# Substitutions in a minibinder against a Streptomyces ABM domain-containing protein

The target was an ABM domain-containing protein from Streptomyces: MTIMTISTSAGPITVDTTEPVAGLHVYEIPADVSPLSEYRWILAHHEGRALAAFKSFDDATKAANAVSTYADWSRNAMTAANEISFGGNAERFGFQLMAHGGQHPNA

The starting minibinder was: SEEFDSIFGHPSEFAYRVLRLARRLLRRGEISPELAARVRAMVAEFLDRAERRYGPEKRRRYARKYARD

The predicted pose of the binder on its target:
Amino acid sequence: MTIMTISTSAGPITVDTTEPVAGLHVYEIPADVSPLSEYRWILAHHEGRALAAFKSFDDATKAANAVSTYADWSRNAMTAANEISFGGNAERFGFQLMAHGGQHPNA
Amino acid sequence: SEEFDSIFGHPSEFAYRVLRLARRLLRRGEISPELAARVRAMVAEFLDRAERRYGPEKRRRYARKYARD
Repeated sequence: MTIMTISTSAGPITVDTTEPVAGLHVYEIPADVSPLSEYRWILAHHEGRALAAFKSFDDATKAANAVSTYADWSRNAMTAANEISFGGNAERFGFQLMAHGGQHPNA
Repeated sequence: SEEFDSIFGHPSEFAYRVLRLARRLLRRGEISPELAARVRAMVAEFLDRAERRYGPEKRRRYARKYARD
């Protein structure tokens, strides 16, 4: 278990996470945050920036493994994002997340 | 609904970039019609939610931007 502070538009929240890939964490959105959303499982970089939201823990975990090689996720979020973009992999990265049931976290 | 800091930009742009790639991969035989259909269905659900949240303007803009293969 790893505790993370996540920035949201309504302020920070504290969540318990698992880490299926070094630098990538999975957590459940607290019940009082976005209570009507079906996509309650967030895959996030260790600094708190979300990659995608999923309907289940299992989907989020499988997605983490599917994208593990797209960047060194132990680096900061900007470095990881730049590695994907400069590698020309941004669309393929997004496709992998959606193919495992992921959605943009703010939809 | 709260917004999360995201590694991606606008939700609708992300969706249309993924759709463009899915079309290319399907045309090249690199993904199955079933997988392409699943991704299209997920994107459609997502775009409807994004339009309700952010309005129709960004959806139209990014649909045009990424219409070509």

All structures and outcomes here were computed, not measured, and real binding may differ.

## E2V and E45R

Predicted binding was unchanged by E2V with E45R, so the starting design remained the reference, the best design so far and the basis for the next variant. Binder loop residue E2 had touched target A10 and V33 and hydrogen-bonded to the S34 backbone, whereas valine lay against target T8 and V33. In the binder's second helix, R45 turned a repulsion from target E38 into a salt bridge, but lost the hydrogen bond to target Y39 and sat near positively charged target K55. Gains and losses may have cancelled.

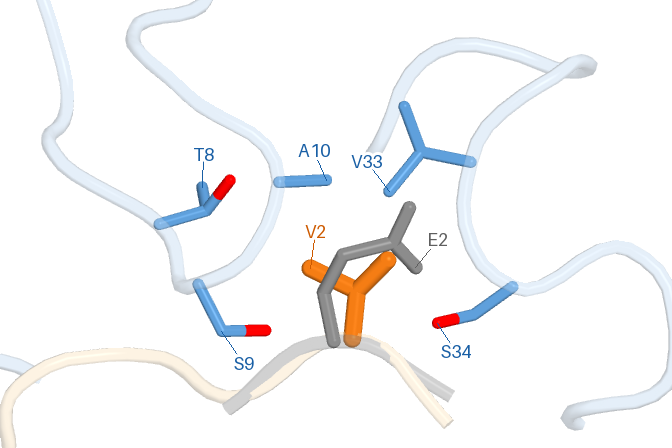
E2V beside target T8, A10, V33 and S34, with the old side chain gray, the new one orange and the target blue. These views use one predicted model apiece and draw its polar contacts as dashes; a bond that most other predictions lack is treated as absent in the text.

## E3D

Shortening the next loop residue with E3D made no difference to predicted binding. Both acids rested against target N106 and hydrogen-bonded to target S9 through their own backbone, which probably made side-chain length unimportant.

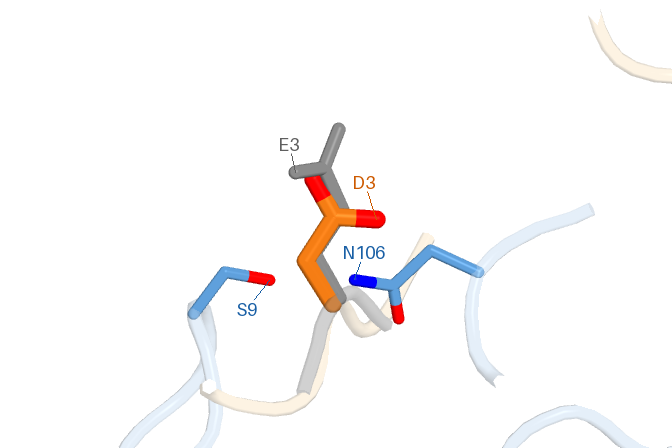
E3D with target S9 and N106.

## D5I and L25I

The variant carrying D5I and L25I was expected to be a weaker binder. Binder D5 had paired backbones with target A50, and L25, in the first helix, had leaned on target F95. The variant could not be placed reliably on the target, so its contacts were unknown and neither substitution could be singled out.

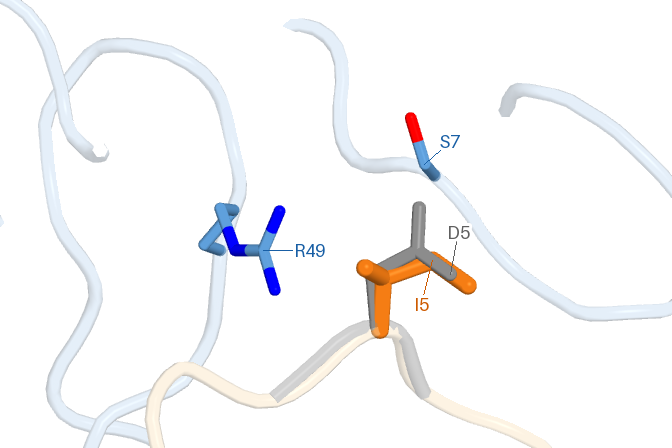
D5I near target S7 and R49.

## F14Y and L35I

Together, F14Y and L35I were expected to neither help nor hurt. In the first helix, tyrosine preserved the ring's contacts with target M98 and H104 but not G94. In the second, isoleucine only grazed target F95, where leucine had packed. A new salt bridge between binder E30 and target R92 may have offset these losses.

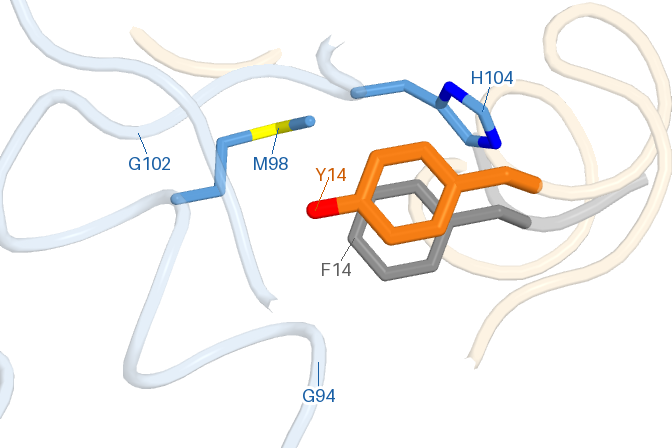
F14Y among target G94, M98 and H104.

## R49Y

R49Y, in the binder's second helix, was predicted to weaken binding. Arginine had lain against target Y39 and A107 and hydrogen-bonded to the A107 backbone. Tyrosine may be too rigid to do the same, although no dependable complex emerged to show it.

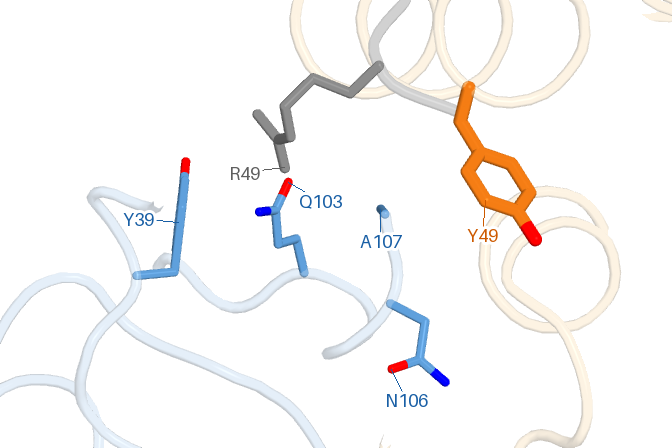
Binder R49Y with target Y39 and A107.

## E2D

With E2D, predicted binding stayed level. Aspartate still touched target V33 but gave up target A10 and the hydrogen bond to S34, suggesting that those contacts contributed little.

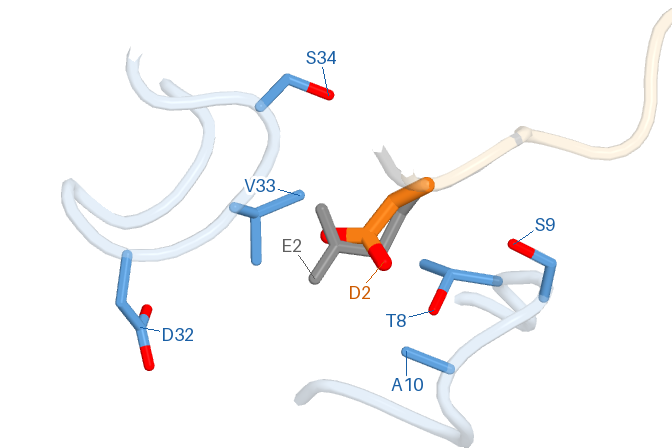
E2D beside target A10, V33 and S34.

## I7V and L25M

Combining I7V with L25M left predicted binding much as it was. In the binder loop, valine retained the backbone pairing with target A50 and contact with L51, but no longer reached target W73 or A81. Methionine took over leucine's contact with target F95, so both positions still offered hydrophobic surface.

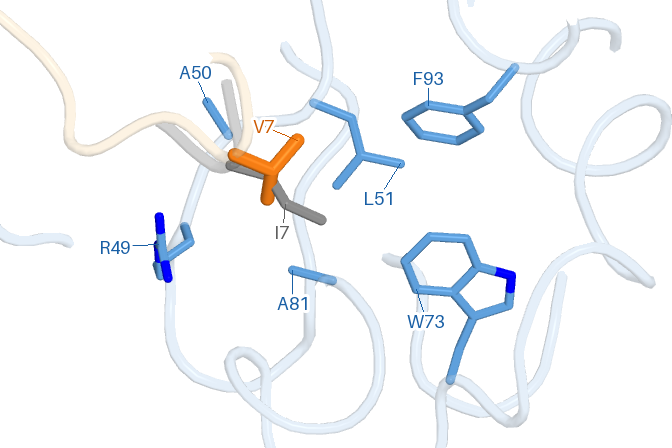
I7V with target A50, L51, W73 and A81.

## I7L and E30D

Predicted binding was reduced by I7L with E30D. Binder I7 had nestled against target L51, W73 and A81, while loop residue E30 only brushed target R92. Different branching or a shorter acid could have been responsible, but the variant's position was too uncertain to tell.

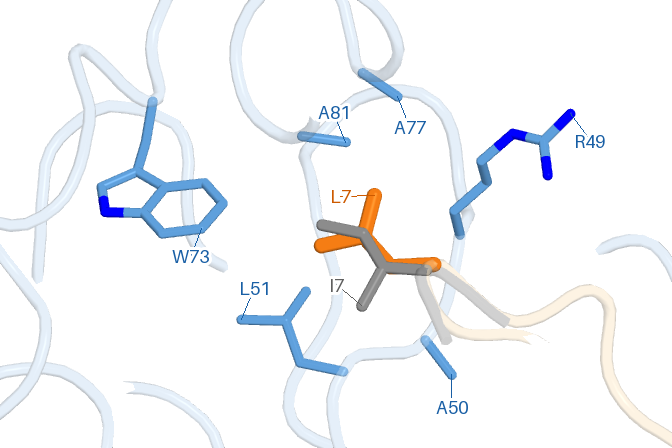
I7L near target L51, W73 and A81.

## R53G

R53G was expected to have little effect on binding. Arginine, in the second helix, had contacted target N106 and hydrogen-bonded to its backbone, whereas glycine made no lasting contact. That interaction appeared dispensable in this design.

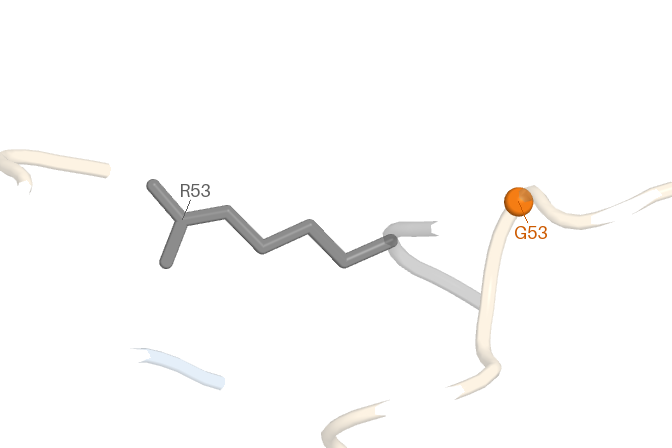
R53G, with the old binder superimposed on the new pose and no target residue near enough to draw.

## F8A

Removing an aromatic ring from the binder loop with F8A left predicted binding unchanged. Phenylalanine had sat against target L51, F93 and L97, while alanine touched target H104 instead. The contacts did not explain why losing so much hydrophobic packing cost so little.

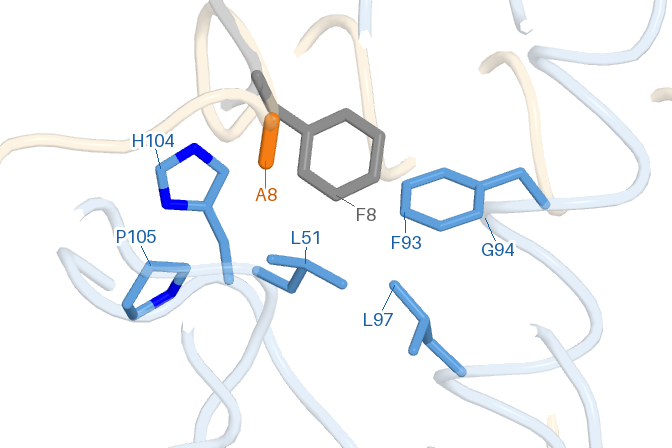
F8A among target L51, F93, L97 and H104.

## L35Y and R49S

L35Y paired with R49S was expected to hurt. Binder L35 had met target F95, and binder R49 had reached target Y39 and A107, but the variant gave no trustworthy arrangement to compare. Losing the arginine was a plausible cause given R49Y, though the bulkier residue at 35 could also have contributed.

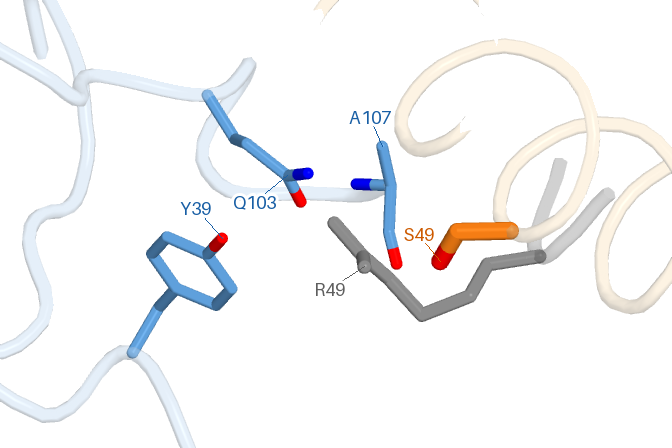
Binder R49S with target Y39, Q103 and A107.

## L21F

L21F was predicted to strengthen binding greatly, and this variant became the reference. From the binder's first helix, phenylalanine contacted target E91, R92 and F95, just as leucine had. Its broad ring probably covered this stretch of target helix more fully, suiting both aromatic F95 and the aliphatic stems of the charged residues. Elsewhere, binder E30 gained a salt bridge to target R92, and binder S6 met target P105.

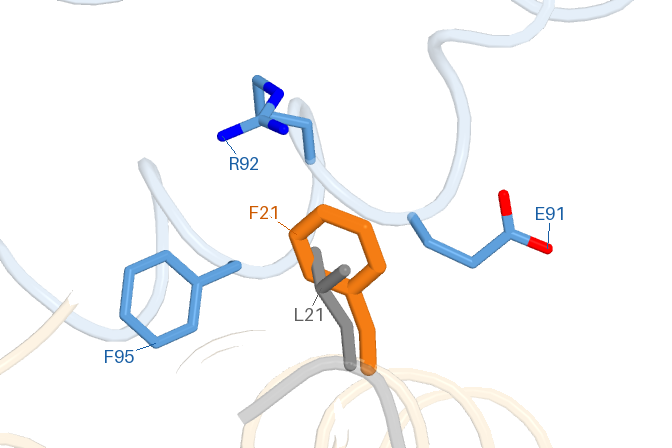
L21F against target E91, R92 and F95.

## E45D and R49T

Adding E45D and R49T to the L21F reference reduced predicted binding. Aspartate lost the hydrogen bond from binder E45 to target Y39. Threonine touched target A107 but lacked the arginine's hydrogen bonds to target Q103 and the A107 backbone. The shorter side chains probably fell short of their partners, though their effects could not be separated.

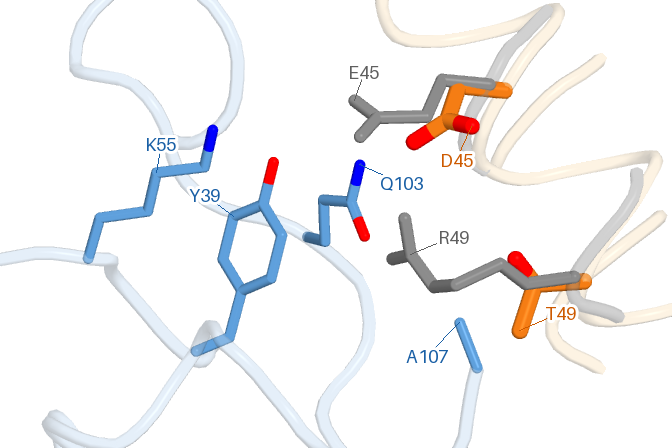
Binder R49T and E45D near target Y39, Q103 and A107.

## E2P and E45N

The variant with E2P and E45N was expected to be a stronger binder, and both substitutions joined L21F in the reference. Proline kept contact with target V33 while dropping the A10 contact and hydrogen bonding to S34. In this model, asparagine left target Y39 and only skimmed Q103. No new contact explained the gain. Proline may have stiffened the loop, or neutral asparagine may have eased repulsion from target E38, but neither was tested alone.

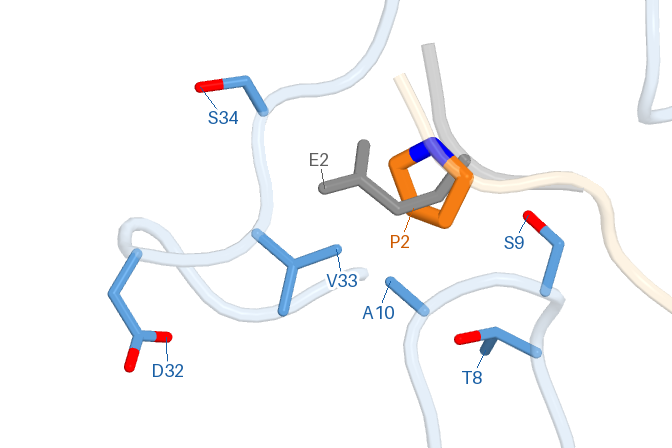
E2P beside target A10, V33 and S34.

## F46S

Predicted binding improved with F46S, which was carried into the reference. In the second helix, phenylalanine had pressed against target Q103, H104 and A107, whereas serine hydrogen-bonded to Q103. Binder M42 left target M98 and gained contact with target G102 and a backbone hydrogen bond to Q103, while binder V39 reached target A99. A small polar residue may have let the helix settle better against this largely polar target loop.

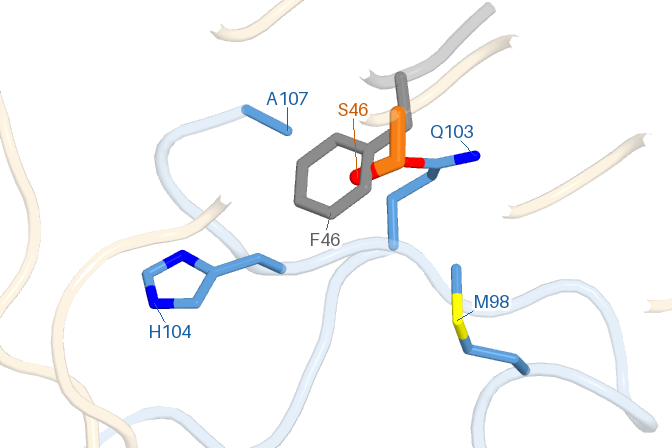
F46S with target Q103, H104 and A107.

## A50K

A50K was expected to hurt badly. Alanine, a turn further along the same helix, had scarcely met target A107. Lysine packed there and hydrogen-bonded to the target N106 backbone, while binder R53 lost its own bond to that backbone. Since R53G had been tolerated earlier, this exchange seemed an insufficient explanation. Added bulk or charge near the target's C-terminus may have mattered more.

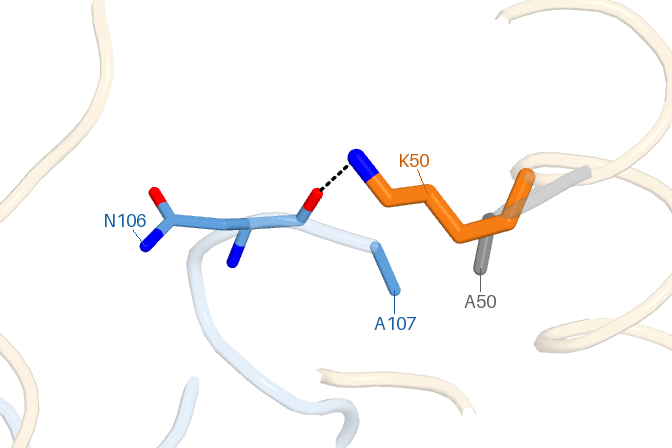
Binder A50K beside target N106 and A107.

## D5Y

D5Y brought no appreciable change in predicted binding and was not kept. Tyrosine maintained the backbone pairing with target A50 and added contact with target S7. This loop position seemed to work mainly through its backbone, so losing aspartate was an unlikely sole cause of the earlier result with D5I and L25I.

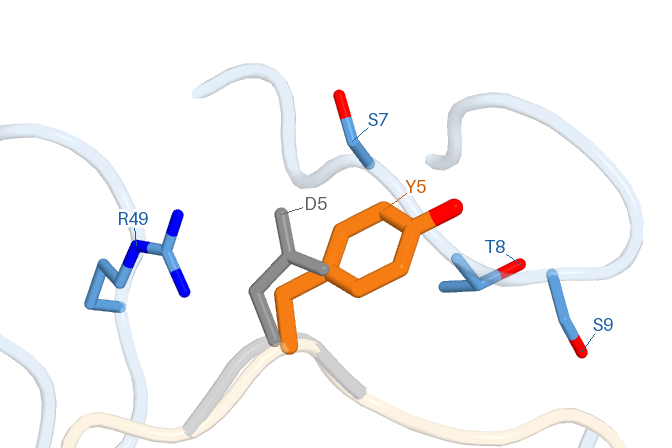
D5Y near target S7, T8, S9 and R49.

## P11Y

The P11Y variant was expected to be a much weaker binder. Proline, at the start of the first helix, had fitted against target H104, N106 and A107, but tyrosine made only glancing contact with H104. Contacts along the binder's preceding loop shifted too. The compact proline ring probably supplied both a close fit and a useful backbone constraint.

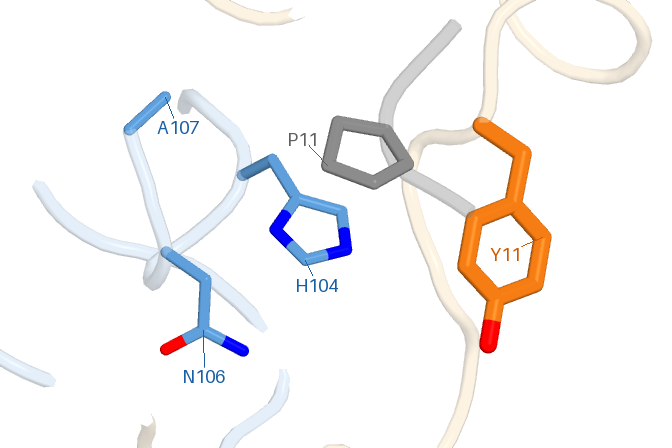
P11Y with target H104, N106 and A107.

## F8N

Predicted binding held steady with F8N, leaving the reference in place. Asparagine exchanged the ring's packing against target F93 and L97 for a hydrogen bond to the target L51 backbone. Binder R20 and R24 also replaced R17 as salt-bridge partners of target E91. As with F8A, the ring appeared optional.

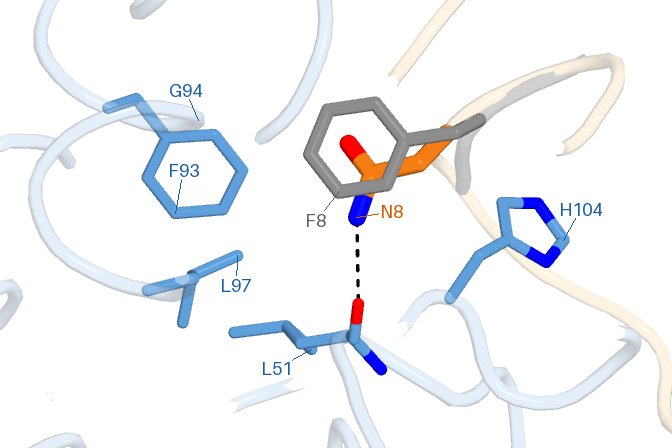
F8N among target L51, F93 and L97.

## The final design and what the predictions favored

The best design combined E2P, L21F, E45N and F46S and was expected to be a much stronger binder than the start: SPEFDSIFGHPSEFAYRVLRFARRLLRRGEISPELAARVRAMVANSLDRAERRYGPEKRRRYARKYARD

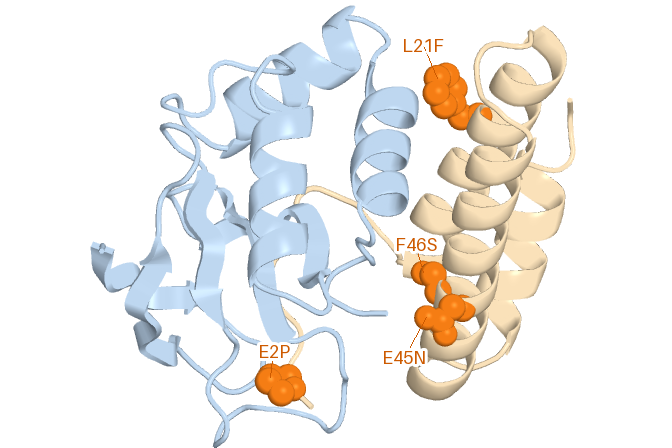
The final complex, with the target pale blue, the binder pale orange and the side chains of E2P, L21F, E45N and F46S as orange spheres.

The predictions favored hydrophobic coverage of the target helix bearing F95 and M98. Phenylalanine at binder position 21 gave the largest gain, within a surface formed by binder F14, V18, A22, L25, I31, L35, V39 and V43. At its edge, binder R17 and E30 complemented the charges of target E91 and R92.

The binder's N-terminal loop held target S9 and A50 through backbone hydrogen bonds at positions 3, 5 and 7, with hydrophobic packing from F4 and I7. Binder positions 2 and 8 accepted varied side chains, and proline at 2 was favored together with asparagine at 45.

Against the target's C-terminal loop, the predictions favored a binder with proline at 11, a small polar residue at 46, arginine at 49 and alanine at 50. They argued most strongly against tyrosine at 11 and lysine at 50. Replacing binder R49 also looked unwise, since every variant lacking it had reduced predicted binding, and the pairs D5I with L25I and I7L with E30D were likewise disfavored.